Mutating a minibinder against a bacterial EndoU domain

The target was a bacterial EndoU nuclease domain-containing protein from Micromonosporaceae.

Target sequence: MRPGRPKGSGYHYRPGGEDFPDRRILPGSKVTYPNGVYKAEPEFFDPTLNPPAGAWKPKAGNGGVSTFFPDDWTPAQVDNAVSGAFKNSTQVSGNKWIGTYHGVTIEGFYNQSGGFTHGWPVP

Starting binder: QRLFDELLPYFEEAFRRGDADEAVIRFGRAAAERLGFRLLAEEGDDVVQLTFTNAAGEPLIRPVEFGTDPERIVYEENRAALAEVVEELERLR

Structure prediction before any mutation:
């Protein structure tokens, strides 16, 4: 039961390096940094295109690129990394924070109470 | 509702071109300009957050997050959220 925040969550974590049925990265687009964070070009499956077959659509924002947490991290490590980075974070602009967890830089937005909702890795 | 209908083309034109980030930001800027508020628009990896403020920089409503994934459900949720934002901002004008 983890589907609590589907809207705007994007594609930032591929446990074990495996894609999902409705999300994938383009082959050859993965660029990995020394800390295990990587960039890649995601696609999202839209079953309403070319019915009944559906079609894959590339990510529209951020130049078509997403950043991903290391594939060998567990879901709990990812959650701990976001919250841990926030606890040591500083404000970098308007409503955005930046922090670090075990050599991984993470950014996110503040919520209205001064906490956070989620974050993404920055290579 | 009438303001939303006037502003909707800003969102739909950019979204049709596949630029979901720009779609939300253009709508938000137009809304702020028409209502006399200020906007802070910030982009994350696959989200955009809009914060509408008065001239003193005080938030008028909660910051609103919009996903930029190119999925139909994201488009529909963003469209509905933008309608609610305009309605609420009009009450505060």
């Amino acid at each position: 039961m983890r589907p609590g925040r589907p809207k705007g969550s994007g594609y930032h974590y591929r446990p074990g390096g495996e894609d999902f049925p409705d999300r994938r990265i383009l082959p050859g687009s993965k660029v990995t940094y020394p800390n295990g964070v990587y960039k890649a070009e995601p696609e999202f499956f839209d079953p309403t295109l070319n019915p009944p077959a559906g079609a894959w659509k590339p990510k529209a924002g951020n130049g078509g690129v997403s950043t991903f947490f290391p594939d060998d991290w567990t879901p709990a490590q990812v959650d701990n990394a976001v919250s841990g980075a926030f606890k040591n974070s500083t404000q970098v602009s308007g409503n955005k924070w930046i922090g670090t967890y075990h050599g991984v830089t993470i950014e996110g937005f503040y919520n209205q109470s001064g906490g956070f909702t989620h974050g993404w890795p920055v290579p | 509702q009438r303001l939303f209908d006037e502003l909707l083309p800003y969102f739909e034109e950019a979204f049709r071109r596949g630029d979901a980030d720009e779609a939300v930001i253009r709508f938000g800027r137009a809304a702020a300009e028409r209502l006399g508020f200020r906007l802070l628009a910030e982009e994350g990896d696959d989200v955009v957050q809009l914060t509408f403020t008065n001239a003193a920089g005080e938030p008028l409503i909660r910051p609103v997050e919009f996903g930029t994934d190119p999925e139909r459900i994201v488009y529909e949720e963003n469209r509905a959220a933008l309608a609610e934002v305009v309605e609420e901002l009009e009450r505060l004008r």

Every structure and effect described here came from computational prediction, and none was measured.

Step 1. V47I lengthened a binder strand residue that lay against the target's F109, H118 and W120. The modelled interface was essentially unchanged, so valine stayed. Isoleucine touched the same rings, and its extra methyl group apparently added little.

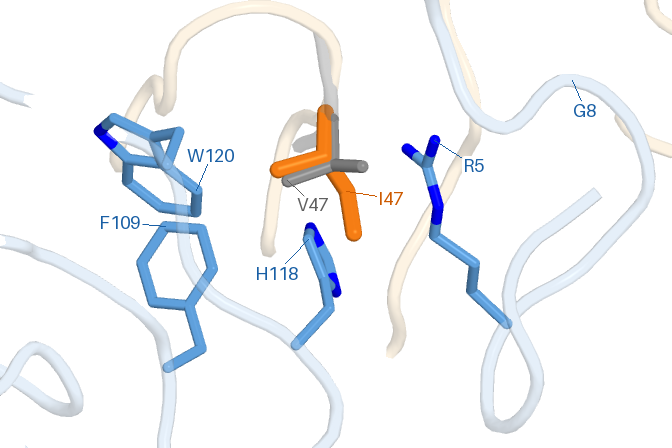
V47I near target F109, H118 and W120, with the old side chain gray, the new one orange and target residues blue. The close-ups each come from a single predicted structure, whose polar contacts are dashed; the discussion ignores those that don't recur across predictions.

Step 2. L40E and G67S came together. The strand leucine had rested on target G94, while the loop glycine grazed target G8. In silico the pair merely matched the working design and was set aside. Binder S67 settled against G8, but E40 found no steady partner.

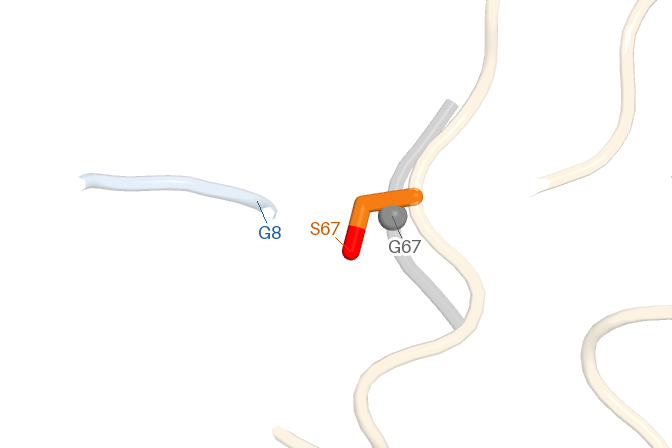
G67S beside target G8.

Step 3. L40E alone replaced the leucine resting on target G94. The modelled interface improved, and this became the working design. E40 made no lasting contact, so any benefit was probably indirect: binder D46 gained a hydrogen bond to target H118, and binder D69 switched its salt bridge from target R23 to K59. By comparison, G67S seemed to have cancelled this gain.

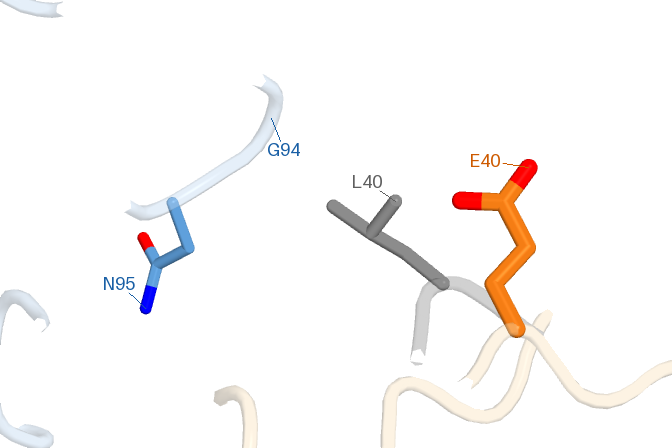
L40E near target G94 and N95.

Step 4. T68D put an acid in a binder loop, where threonine had brushed target A60 and G61. The variant underperformed badly in silico and was dropped. It could not be placed reliably on the target, leaving no contacts to explain the result.

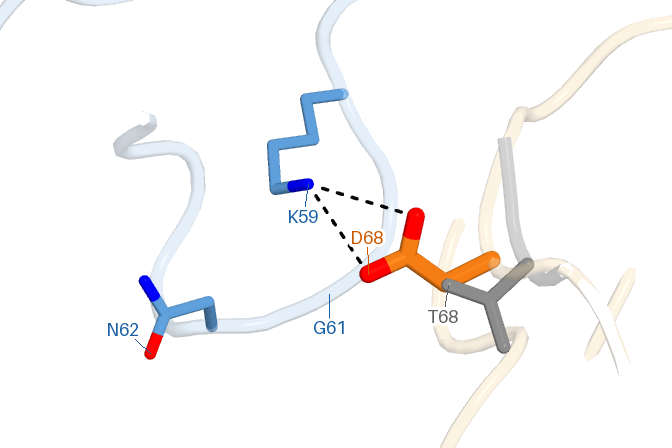
T68D near target K59, G61 and N62.

Step 5. P59E and T68D were combined. The binder's strand proline had no stable contact, and the threonine only skimmed target A60 and G61. Together they outperformed the working design in silico, and both were kept. The binder shifted: its D68 formed a salt bridge with target R23 and lay against G10 and F44, while its E59 backbone hydrogen-bonded to target Q112. Binder A20 and D21 also engaged the target loop at A60 and N62. The aspartate apparently needed P59E, perhaps to reach this pose, though P59E was never tested alone.

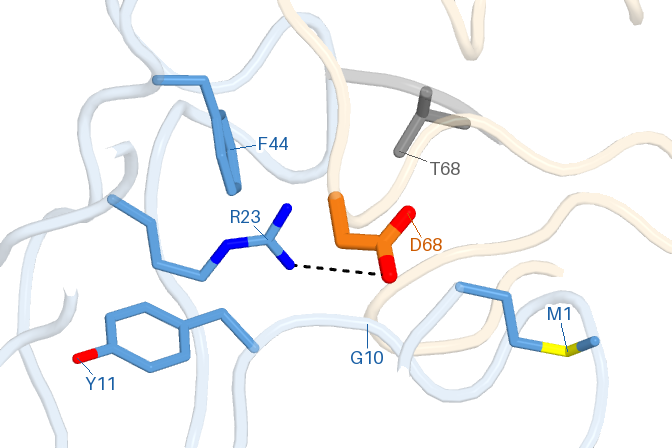
T68D near target G10, R23 and F44, with the old binder laid onto the new pose.

Step 6. A20E and P70S altered a helix alanine that touched target A60 and shared a backbone hydrogen bond with it, and a loop proline resting on target F44 and D46. The modelled interface held level, and neither was adopted. Binder E20 kept the touch without the bond, and S70 made only glancing contacts. New bonds from binder D45 to target K59 and S66 may have compensated.

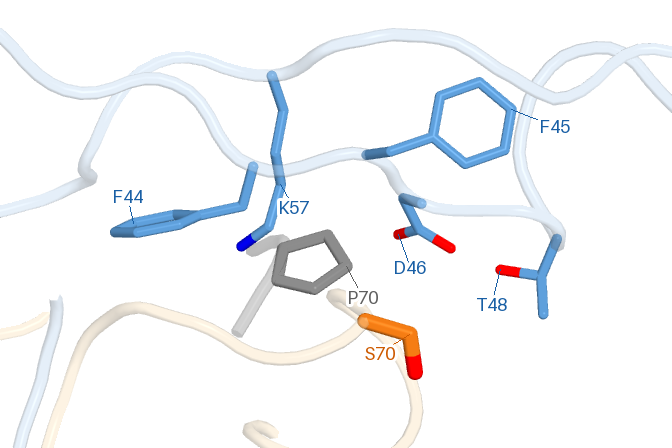
P70S among target F44, D46, T48 and K57.

Step 7. Q49F replaced a strand glutamine that lay on target F109 and hydrogen-bonded to the backbone of Y110. The modelled interface improved, and the mutation joined the working design. The new ring nestled against target N95, F109 and H118, while binder E42 gained hydrogen bonds to target S93, G94 and N95. An aromatic side chain probably suited this ring-rich patch well enough to outweigh the lost bonds to target Y110 and Q112.

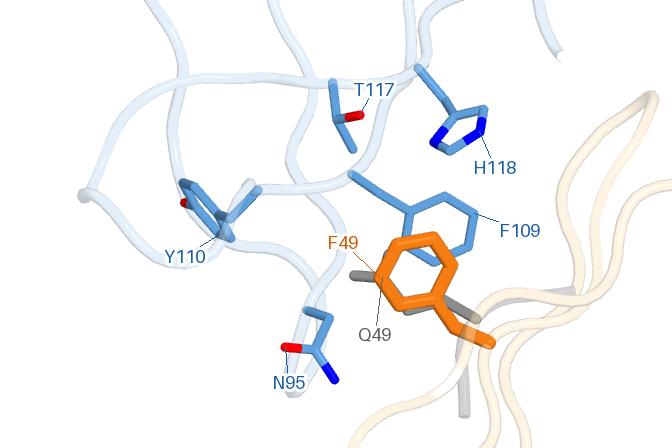
Q49F among target N95, F109, Y110 and H118.

Step 8. F15Y and P70S changed a helix phenylalanine that grazed target A60 and the proline on target F44 and D46. This pair underperformed in silico and was discarded. The tyrosine remained peripheral, the serine lost F44, and binder D69 lost its salt bridge to target K7. The contacts pointed toward position 70, but this step could not separate the mutations.

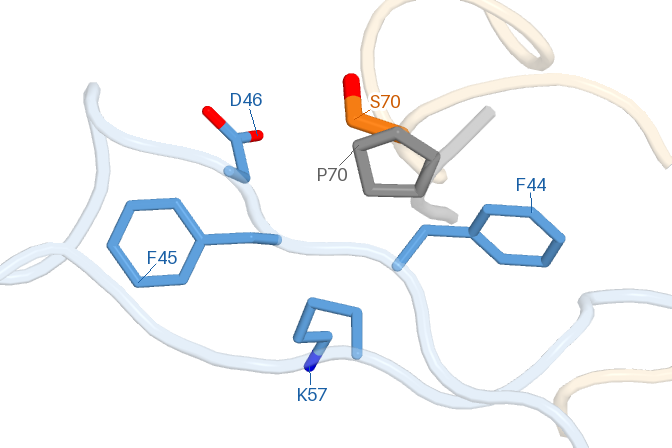
P70S near target F44, D46 and K57.

Step 9. E42L was paired with P70S. The strand glutamate had hydrogen-bonded to target S93, G94 and N95, and the proline had leaned on target F44 and D46. The modelled interface deteriorated sharply, so both were rejected. Binder L42 still touched target G94, N95 and F109 but made no hydrogen bonds. Binder S70 bonded to target D46 yet left F44. Losses at separate sites may have added up.

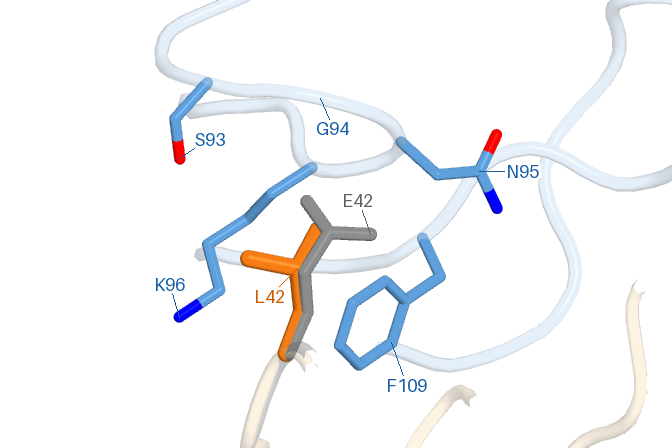
E42L beside target S93, G94, N95 and F109.

Step 10. D45Q and F49N changed a loop aspartate that hydrogen-bonded to target K59, N62 and T67, and the ring lying on target N95, F109 and H118. The working design stayed, because the variant underperformed in silico. Binder Q45 retained most contacts but lost the bond to N62, and N49 bonded to N95 but no longer reached H118. Either the lost charge or the lost ring could have been responsible.

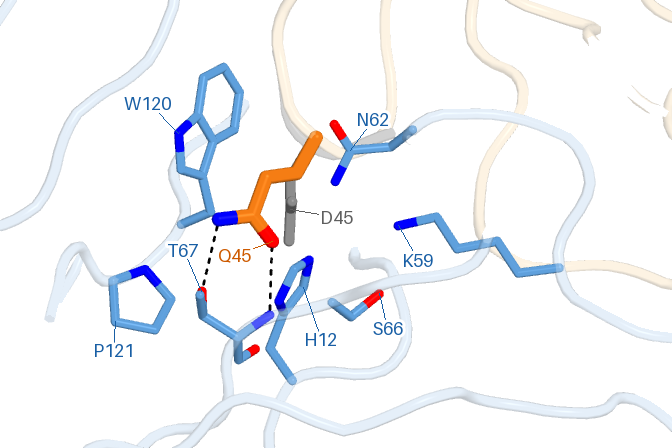
D45Q among target H12, K59, N62, T67 and W120.

Step 11. D46N neutralized a binder loop aspartate that hydrogen-bonded to target H12 and formed a salt bridge with target K59. The modelled interface deteriorated greatly, and the aspartate stayed. Asparagine gave up both partners and bonded instead to the target backbone at G8 and S9. Since the two side chains are nearly the same size, charge was probably what mattered.

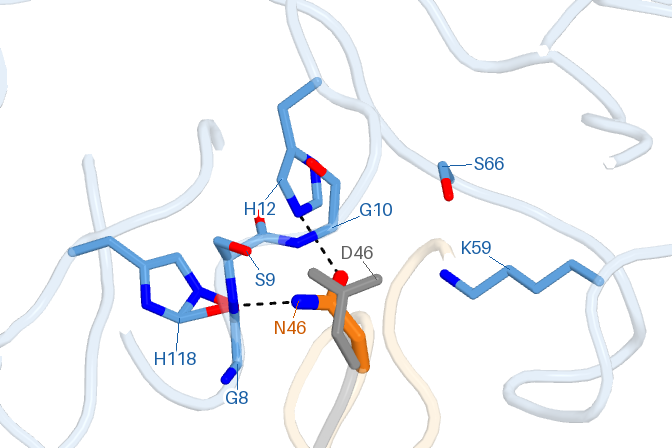
D46N near target G8, S9, H12 and K59.

Step 12. E42L, now alone, replaced the glutamate bonded to target S93, G94 and N95. It underperformed in silico and was left behind. Leucine preserved the surface contact without the hydrogen bonds, and binder T51 also lost its bond to N95. This polar turn of the target seemed to call for a hydrogen-bonding partner.

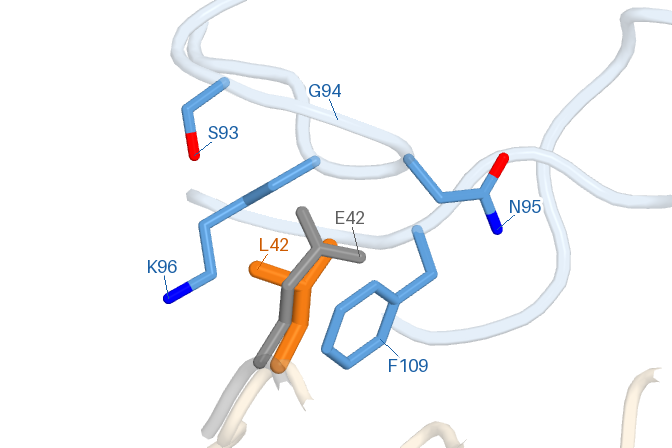
E42L near target S93, G94, N95 and F109.

Step 13. P70S by itself removed the proline lying on target F44 and D46. The modelled interface deteriorated, so proline was retained. Serine lost F44, and binder D68 and D69 came away from target K7. Proline may have both covered the ring and stiffened the loop. That would fit steps 8 and 9, although the tie in step 6, with A20E and before Q49F, suggested the cost depended on context.

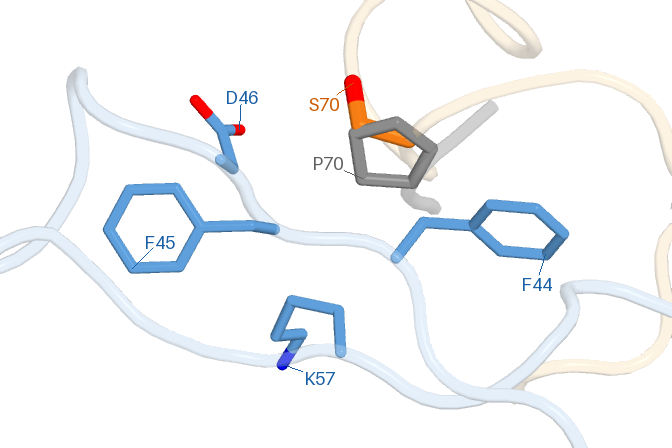
P70S beside target F44 and D46.

Step 14. V74L enlarged a helix valine that sat against target A60. The variant underperformed in silico and was not kept. Despite its length, leucine hardly reached A60, and binder D68 lost contact with target K7. The compact valine probably fitted this spot more snugly.

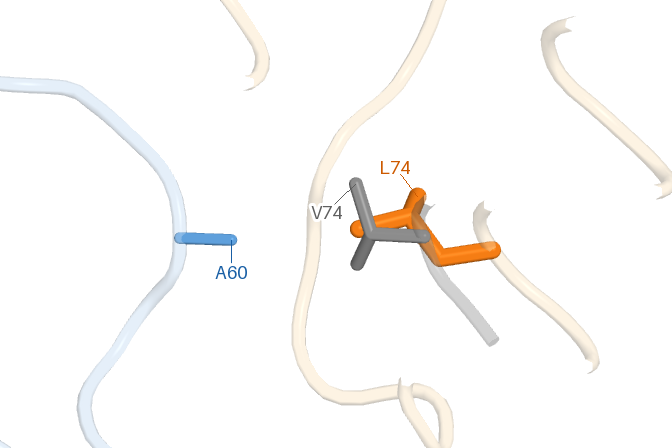
V74L beside target A60.

Step 15. R72Y replaced a helix arginine that formed a salt bridge with target D46 and a hydrogen bond with target T48. In silico it underperformed by a wide margin, and arginine stayed. Tyrosine lay against target D46, P47 and T48 but made neither bond. A neutral ring was apparently a poor substitute for a positive charge facing an acid.

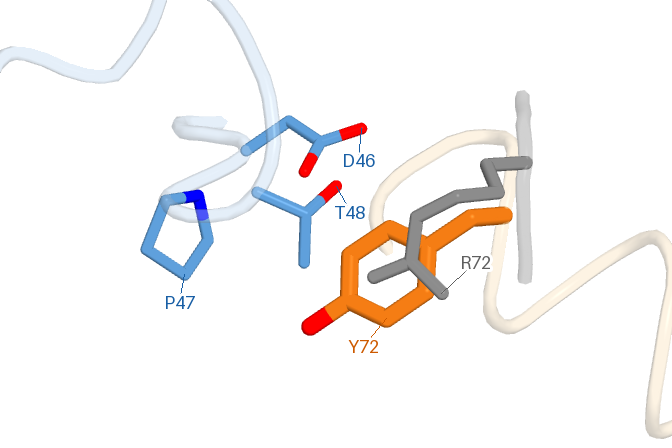
R72Y against target D46, P47 and T48.

Step 16. D21L replaced a helix aspartate that hydrogen-bonded to the backbone of target N62. The modelled interface deteriorated severely, and the mutation was rejected. No trustworthy pose emerged, so the cause was uncertain, though a leucine side chain could not have supplied that bond.

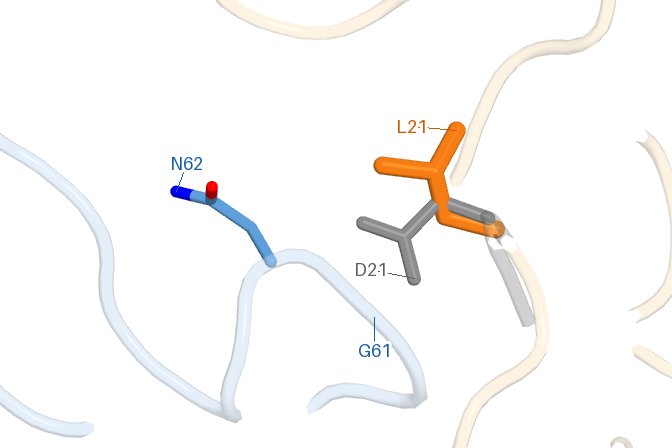
D21L near target G61 and N62, with the variant laid onto the earlier design's pose.

The best design overall was the one from step 7, carrying L40E, Q49F, P59E and T68D. It far outperformed the starting binder in silico, and its interface was predicted with confidence.

Final binder: QRLFDELLPYFEEAFRRGDADEAVIRFGRAAAERLGFRLEAEEGDDVVFLTFTNAAGEELIRPVEFGDDPERIVYEENRAALAEVVEELERLR

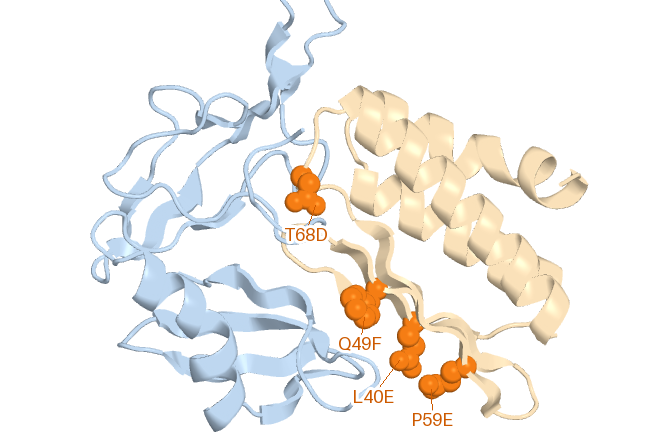
The whole final complex, with the target pale blue, the binder pale orange and side chains that differ from the start as orange spheres.

For this target, the predictions favored an aromatic ring at binder position 49 against target F109 and H118, with valine or isoleucine beside it at 47. Around that patch they favored well-placed acids: binder E42 at the target's S93 to N95 turn, D46 at target H12 and K59, and D21 at the target N62 backbone. Binder D68 suited target R23, but helped only alongside P59E, and binder D45 bonded to target N62 and T67, though it was never changed alone. Target D46 called for a positive partner, supplied by binder R72. Compact nonpolar residues suited the remaining contacts, with binder P70 on target F44 and V74 on target A60, while glutamate was preferred to leucine at binder position 40 without a steady contact.

The changes to avoid, by these predictions, were neutralizing binder D46, trading the polar bonds at 21, 42 or 72 for hydrophobic bulk, putting serine at 70, and lengthening the valine at 74.